# Reading a nanobody interface one replacement at a time: the DUF3850 domain-containing protein from Eubacteriales

The target is a DUF3850 domain-containing protein from Eubacteriales.

Target sequence: MKLHELKILPKFYEKVTSGEKRFEIRKDDRHFKVGDLIRLSEFDNDYTGRDCLFEIIYKLDGGNYGLEKGYCILSIKPYRTDTYLGLTR

Starting nanobody, numbered sequentially along the chain: QVQLQESGGGLVQAGGSLRLSCAASGYTVSNLPNGWYRQAPGKEREFVAAIRKGGNTYYADSVKGRFTISRDNAKNTVYLQMNSLKPEDTAVYYCAALELKDIIRGYWGQGTQVTVSS

The two are predicted to dock like this:
Amino acid sequence: MKLHELKILPKFYEKVTSGEKRFEIRKDDRHFKVGDLIRLSEFDNDYTGRDCLFEIIYKLDGGNYGLEKGYCILSIKPYRTDTYLGLTR
Amino acid sequence: QVQLQESGGGLVQAGGSLRLSCAASGYTVSNLPNGWYRQAPGKEREFVAAIRKGGNTYYADSVKGRFTISRDNAKNTVYLQMNSLKPEDTAVYYCAALELKDIIRGYWGQGTQVTVSS
């Protein structure tokens, strides 16, 4: 299980935390795998001080359906645990 | 609109002490886990200390016995008492809070510089 640190725009931060947006479109330069975690850190010219954690549950590779090769779509779900992963590792 | 603001950083001689403060707004410090992280130049951000909702505390091995995390509910403030400081403690120190609801949300302050001279 790998943790990927990614930036996200404020409007999309609101959409992923509300549950309206359950995917990420990313260049696959990090070798994303199903079961990995992503930390989405809100960024607008600088970090705003908010982040959130999600788990990758499906990965669609680019090269089909209009998605450029080298990109992927990640299906994500909220990472739910009472462990202290974000603060204490 | 959770906000965290660190203060109390500065320059201190090795063996000295310093107390960092984290003033919180938008939540009550006793209702969420709170913690301190630090980042030295060229290094990844690392865990320092945490205080859980129920008051249990946790420390990185490198600071255990020297650092104490605490909170003052009346002032809605989290503290990090740093004793027996070493040059390797030099870093920007960040206060953090963790919200464990429908998703895990992290809230971070802007950081305060601590520099320990030999």

Nothing here was measured: every structure, and every effect on binding, is a computational prediction.

## 1. Y107T

The first step replaced Y107, in the binder's CDR3 loop, with threonine, and the variant ranked worse than the starting design. In that design, the Y107 ring lay against R50, on a strand of the target. The model found no reliable placement for the variant, so what T107 would touch is unknown. A likely reason for the drop is size: threonine is much smaller than tyrosine and has no aromatic ring to cover R50. The starting design remained the baseline.

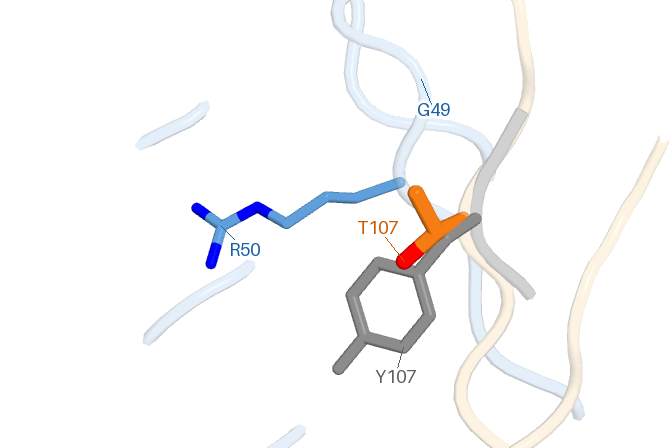
Close-up of Y107T, with the old side chain in gray, the new one in orange and target residues G49 and R50 in blue. Each close-up shows one of several predicted models, with close polar atoms joined by dashes; some don't hold up in repeat predictions, and the text doesn't count them.

## 2. G106P

Next door in CDR3, G106 became proline, and the replacement was predicted to be severely harmful. G106 has no side chain, but its backbone hydrogen-bonded to the backbone of D51 on the target, an attachment of strand to loop that also involved a second hydrogen bond to D51. No dependable pose emerged for P106. Proline is bulkier and more rigid than glycine, which probably disturbs this close backbone contact. The baseline did not change.

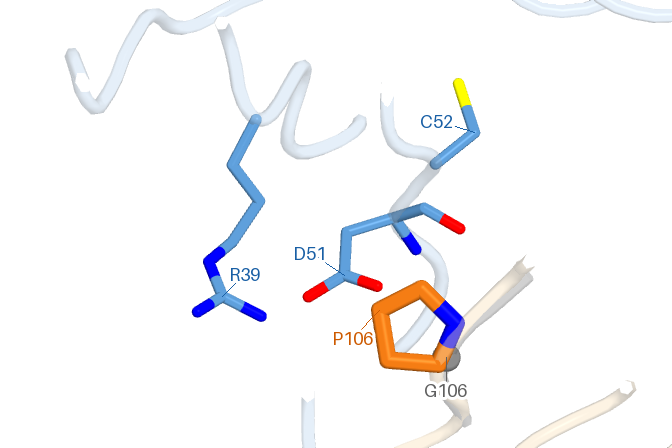
Close-up of G106P, the variant laid onto the earlier design's pose, with target residues R39, D51 and C52.

## 3. N34K

N34 sits in CDR1, and changing it to lysine was predicted to be harmless: the variant ranked about level with the baseline. Before and after, residue 34 only grazed the target's L87. Elsewhere, the binder's I103 picked up a contact with the target's F54, but this brought no visible benefit. A side chain at the margin of an interface can often change without much consequence, and that seems to be the case here. With no gain to keep, N34 stayed.

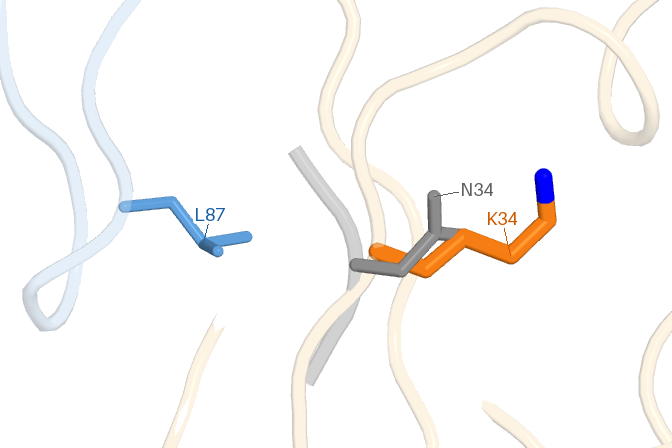
Close-up of N34K beside target residue L87.

## 4. G106A

This step returned to G106 and replaced it with alanine, the smallest side chain available. The modelled interaction got far weaker. The same backbone hydrogen bonds to the target's D51 were at stake, and again the variant had no pose worth reading contacts from. Alanine adds only a methyl group, so the likely inference is that this spot has little room, or needs glycine's flexibility. The baseline kept its glycine.

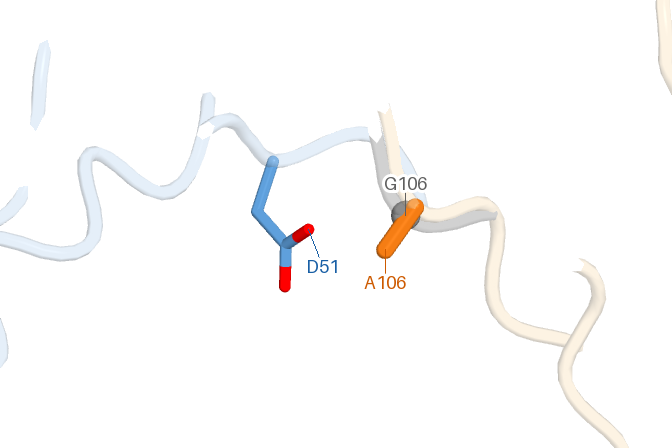
Close-up of G106A, the variant laid onto the earlier design's pose, with target residue D51.

## 5. L98F + D102E + I104L + Y107G

Four CDR3 replacements were made together here, and the combination came out far behind in the prediction. In the baseline, L98 rested against the target's L87, the backbone of D102 hydrogen-bonded to R80, and Y107 covered R50. I104 paired backbone to backbone with L53 while its side chain touched L53 and Y79. The variant's own contacts could not be read with any certainty. Y107G removes the aromatic ring altogether, which may have contributed, but four simultaneous changes do not allow blame to be assigned. None was carried forward.

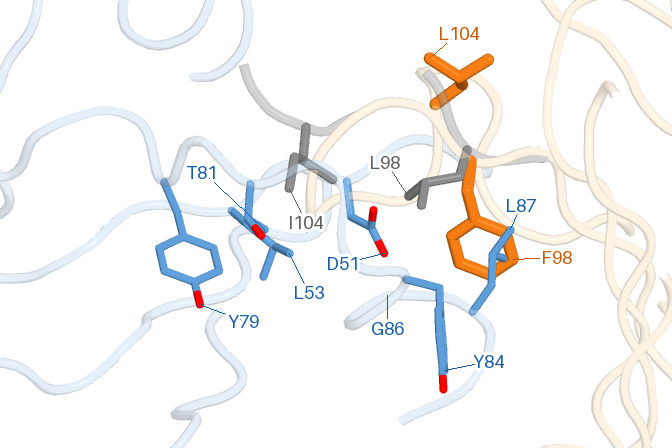
Close-up of I104L and L98F, the variant laid onto the earlier design's pose, with target residues D51, L53, Y79, T81, Y84, G86 and L87.

## 6. D102Q

D102, in the middle of CDR3, was replaced with glutamine, and the result was expected to be a much weaker binder. The backbone of D102 hydrogen-bonded to the target's R80, with the acidic side chain in the same neighborhood. No trustworthy pose was available for Q102. Glutamine is both longer than aspartate and uncharged, and either difference could matter beside a positively charged arginine. D102 was retained.

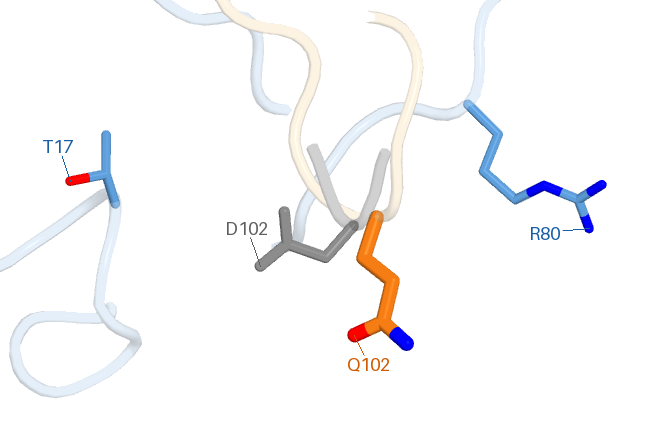
Close-up of D102Q with target residues T17 and R80.

## 7. G106S

Serine at position 106 ranked far worse than the baseline. As before, the glycine it replaced was tied to the target's D51 through backbone hydrogen bonds, and the model could not place the variant convincingly. Serine is small and polar, so polarity evidently did not compensate for the added side chain; limited space or lost flexibility remains the likeliest explanation. The baseline stood.

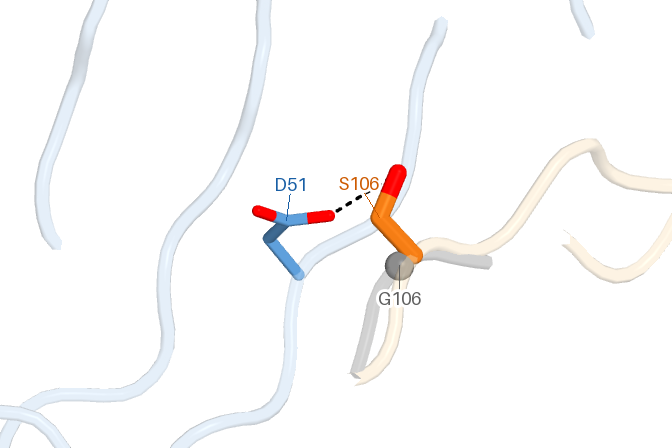
Close-up of G106S with target residue D51.

## 8. R52E + D102N + R105I + G106P

This step joined a CDR2 replacement, R52E, to three in CDR3, and the set was predicted to be severely harmful. R52 had lain against the target's Y84, R105 had brushed Y13, T17, D51 and C52, and D102 and G106 had made their backbone hydrogen bonds to R80 and D51. The variant gave no dependable contacts. G106P had already fared just as badly alone, so it could account for the result by itself, leaving the other three unjudged. The baseline was unchanged.

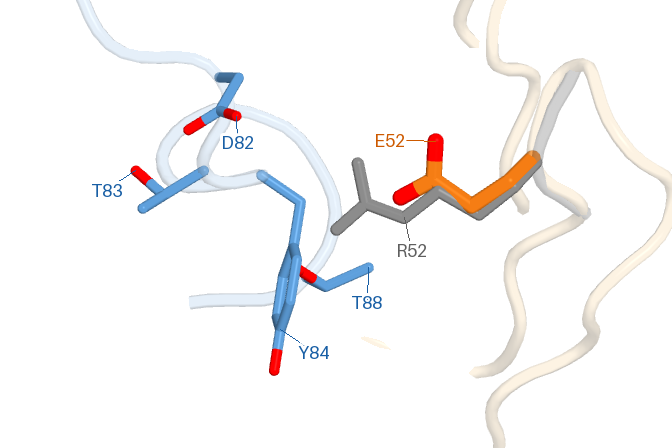
Close-up of R52E, the variant laid onto the earlier design's pose, with target residues D82, T83, Y84 and T88.

## 9. G106L

With leucine in place of G106, the modelled interaction again became far weaker. The backbone hydrogen bonds to the target's D51 were once more the contacts in question, and L106 had no reliable placement. Leucine is large and greasy, and a side chain of that size probably cannot fit where even a methyl group was poorly tolerated. Glycine stayed in the baseline.

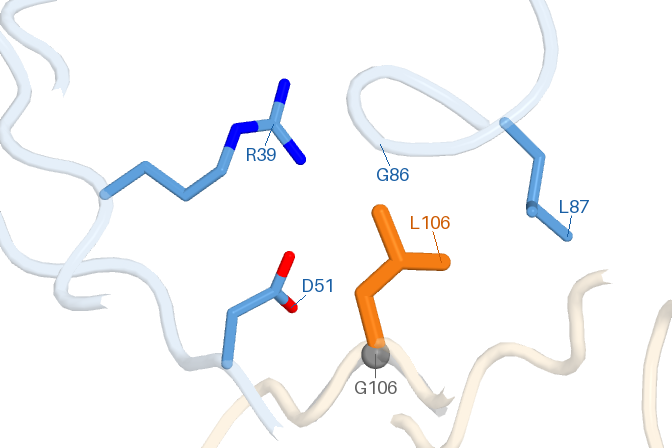
Close-up of G106L, the variant laid onto the earlier design's pose, with target residues R39, D51, G86 and L87.

## 10. L100R + D102Y + I103W + R105T

Four CDR3 positions changed at once, and the variant ranked far worse. L100 had no lasting contact with the target, and R105 only skimmed it. I103, by contrast, sat against T17 and P78, and the backbone of D102 hydrogen-bonded to R80. The new contacts could not be determined. Losing the acidic side chain at 102 may be part of the cause, since D102Q also failed, but the four effects cannot be separated. All were left out of the baseline.

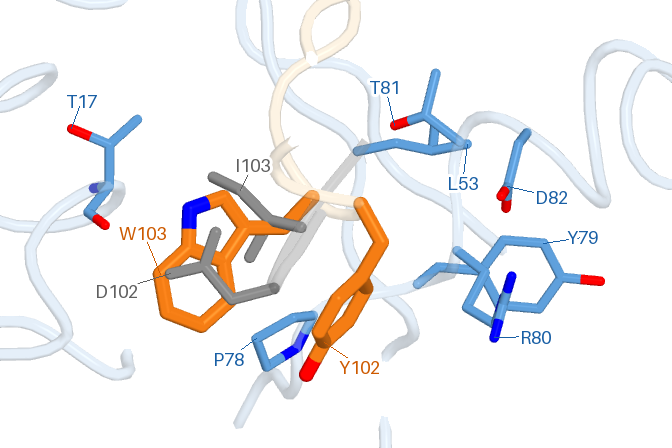
Close-up of I103W and D102Y with target residues T17, L53, P78, Y79, R80, T81 and D82.

## 11. K101G

K101, also in CDR3, was replaced with glycine, and the variant came out ahead in the prediction. The lysine had no steady contact with the target; in its place, the backbone of G101 hydrogen-bonded to R80. Glycine's small size and flexibility may have let the loop come closer, and the change also removed a positive charge from the vicinity of a positively charged target residue. K101G was carried forward, and this design became the new baseline.

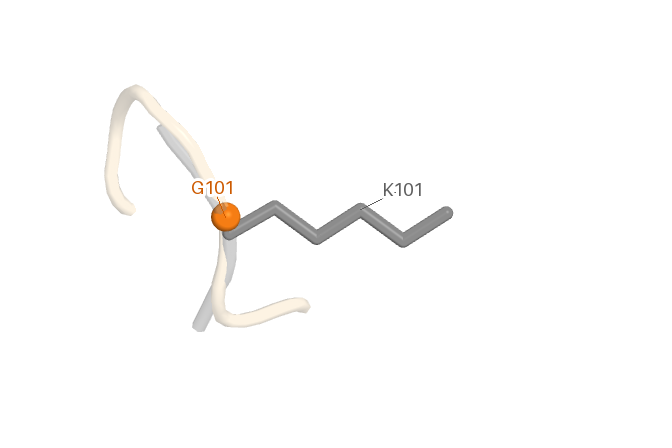
Close-up of K101G, where no target residue is close enough to be drawn.

## 12. L98A

On the new baseline, L98 at the start of CDR3 was cut back to alanine, and the replacement was predicted to be severely harmful. L98 now lay against the target's Y84 and L85. Where A98 would sit could not be modelled with any assurance. Alanine offers much less greasy surface than leucine, so in this setting the loss of hydrophobic contact is a reasonable explanation. L98 stayed for the time being.

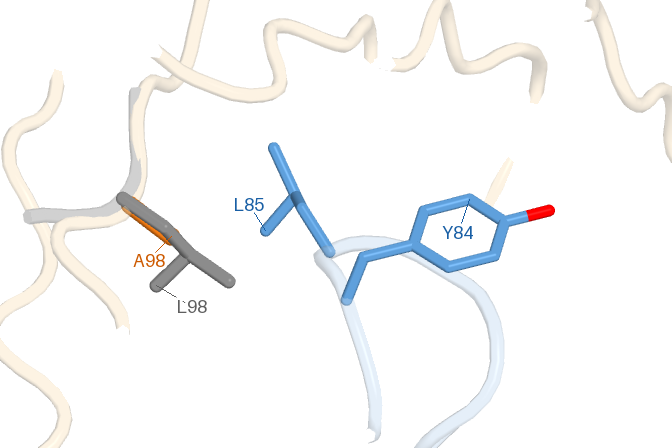
Close-up of L98A with target residues Y84 and L85.

## 13. G35D

G35 in CDR1 was changed to aspartate, and the variant ranked worse than the baseline. The glycine had merely grazed the target's L85, whereas D35 formed a salt bridge with R89. That gain came with losses: F47 of the binder no longer touched G86, and the backbone hydrogen bond from G101 to R80 disappeared. The new charge pair probably did not pay for the contacts given up around it. G35 was kept.

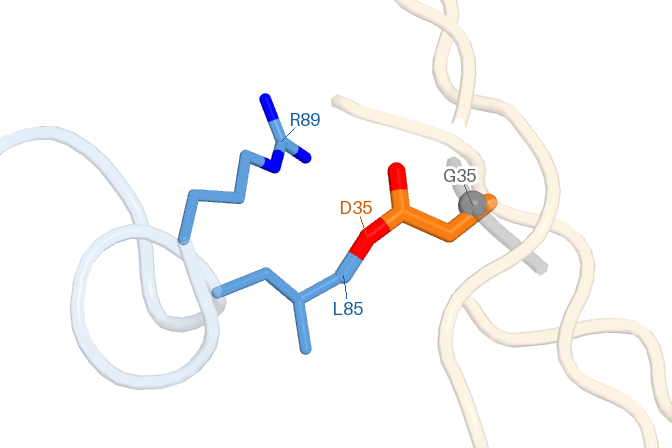
Close-up of G35D with target residues L85 and R89.

## 14. P33R + G35E + G101R + G106P

Two CDR1 and two CDR3 replacements were combined, and the result was expected to be a far weaker binder. P33 and G35 had only skimmed the target's L85, while the backbones of G101 and G106 hydrogen-bonded to R80 and D51. No contacts could be trusted in the variant. G106P is again enough to explain the fall, given its result alone, so this step says little about the other three. The baseline held.

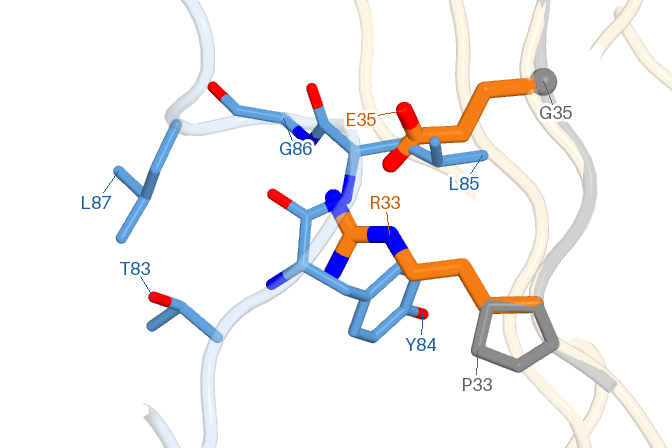
Close-up of P33R and G35E, the variant laid onto the earlier design's pose, with target residues T83, Y84, L85, G86 and L87.

## 15. D102E

Glutamate at position 102 keeps the negative charge of D102, yet this replacement ranked far worse. On the current baseline, D102 touched the target's P78 and R80 only lightly, and E102 had no clear placement. Because the charge was preserved, the extra length of glutamate is the likelier problem. D102 remained in the baseline.

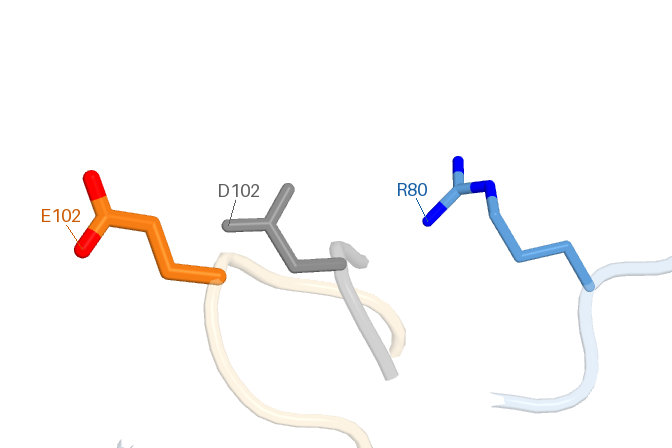
Close-up of D102E, the variant laid onto the earlier design's pose, with target residue R80.

## 16. N31S + G54D + L98A + I104V

This step changed N31 in CDR1, G54 in CDR2, and L98 and I104 in CDR3, and the modelled interaction got far stronger. Residues 31 and 54 had no steady target contact before or after. A98 touched the target's Y84 and L87, and V104 kept the backbone pairing with L53 while its side chain met L53 and Y84. D102 gained a salt bridge with R80, and W108 reached Y84, though G101 lost its hydrogen bond to R80. L98A had failed alone, so its effect seems to depend on its surroundings; the smaller side chains at 98 and 104 may have let the loop settle differently. No single replacement can claim the gain, and all four entered the new baseline.

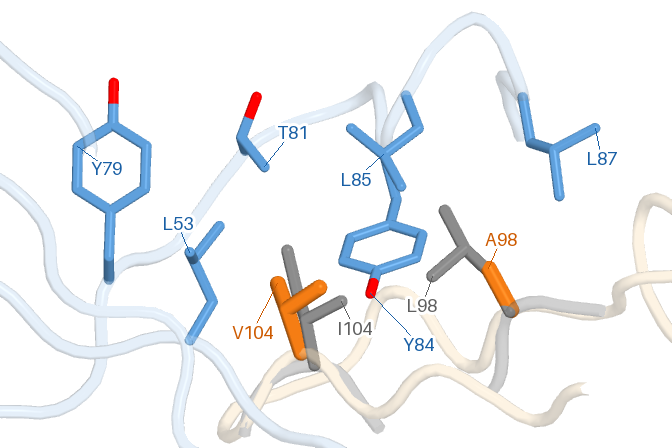
Close-up of I104V and L98A with target residues L53, Y79, T81, Y84, L85 and L87.

## 17. Y58N

Y58, in CDR2, was replaced with asparagine, and the variant was predicted to be a better binder than the baseline. Neither residue made a steady contact with the target. Around the interface, V104 added a contact with T81, but W108 lost Y84, and R105 came near the similarly charged R50. These mixed shifts do not really explain the improvement. Y58N was carried forward.

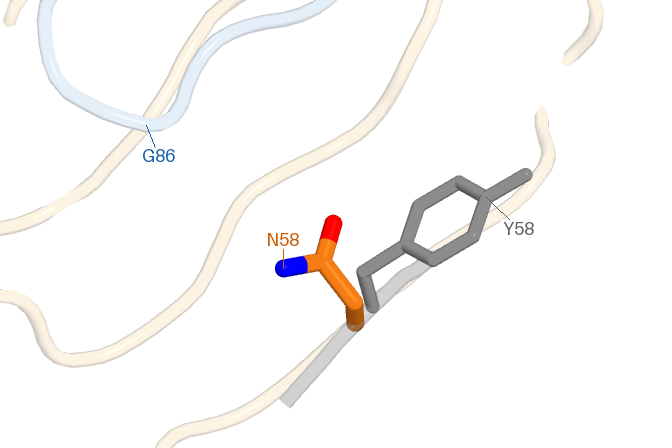
Close-up of Y58N with target residue G86.

## The final design

The best design overall was the one from the last step, carrying N31S, G54D, Y58N, L98A, K101G and I104V. It ranked far better than the starting nanobody, and its modelled interface was well defined.

Final nanobody: QVQLQESGGGLVQAGGSLRLSCAASGYTVSSLPNGWYRQAPGKEREFVAAIRKDGNTNYADSVKGRFTISRDNAKNTVYLQMNSLKPEDTAVYYCAAAELGDIVRGYWGQGTQVTVSS

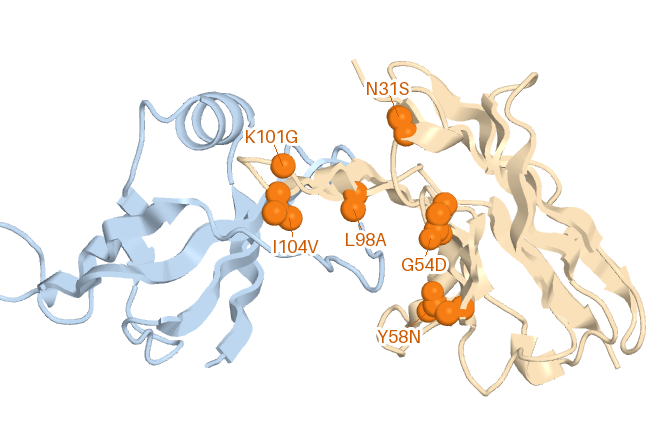
The whole final complex, with the target in pale blue, the binder in pale orange and the side chains that differ from the start as orange spheres.

## What this target wants from a binder

The predictions favor a binder that docks through its CDR3 loop, and the firmest lesson is G106. Its backbone hydrogen-bonds to the target's D51, and proline, alanine, serine and leucine each failed badly there alone. Keep glycine, and avoid any side chain.

Position 102 favors aspartate, short and acidic, which ends in a salt bridge with the target's R80. Glutamine and glutamate both failed alone, so avoid lengthening the side chain, even with the charge kept.

Position 107 favors tyrosine against R50 over the smaller threonine. At 101, glycine was predicted to be better than lysine, although its hydrogen bond to R80 did not persist.

Positions 98 and 104 call for aliphatic side chains, but their sizes seem to be linked. Alanine at 98 failed beside I104 and appeared in a much better design beside V104, with two other changes present. V104 pairs with the target's L53 and touches T81 and Y84. Its separate contribution is unknown.

At the edges, N34K made no real difference, and G35D showed that a new salt bridge can cost more than it brings. Y58N is favored, for reasons the contacts do not reveal. Y37, I103 and W108 also carry contacts in the final model, but none was tested alone, so the cautious course is to leave them as they are.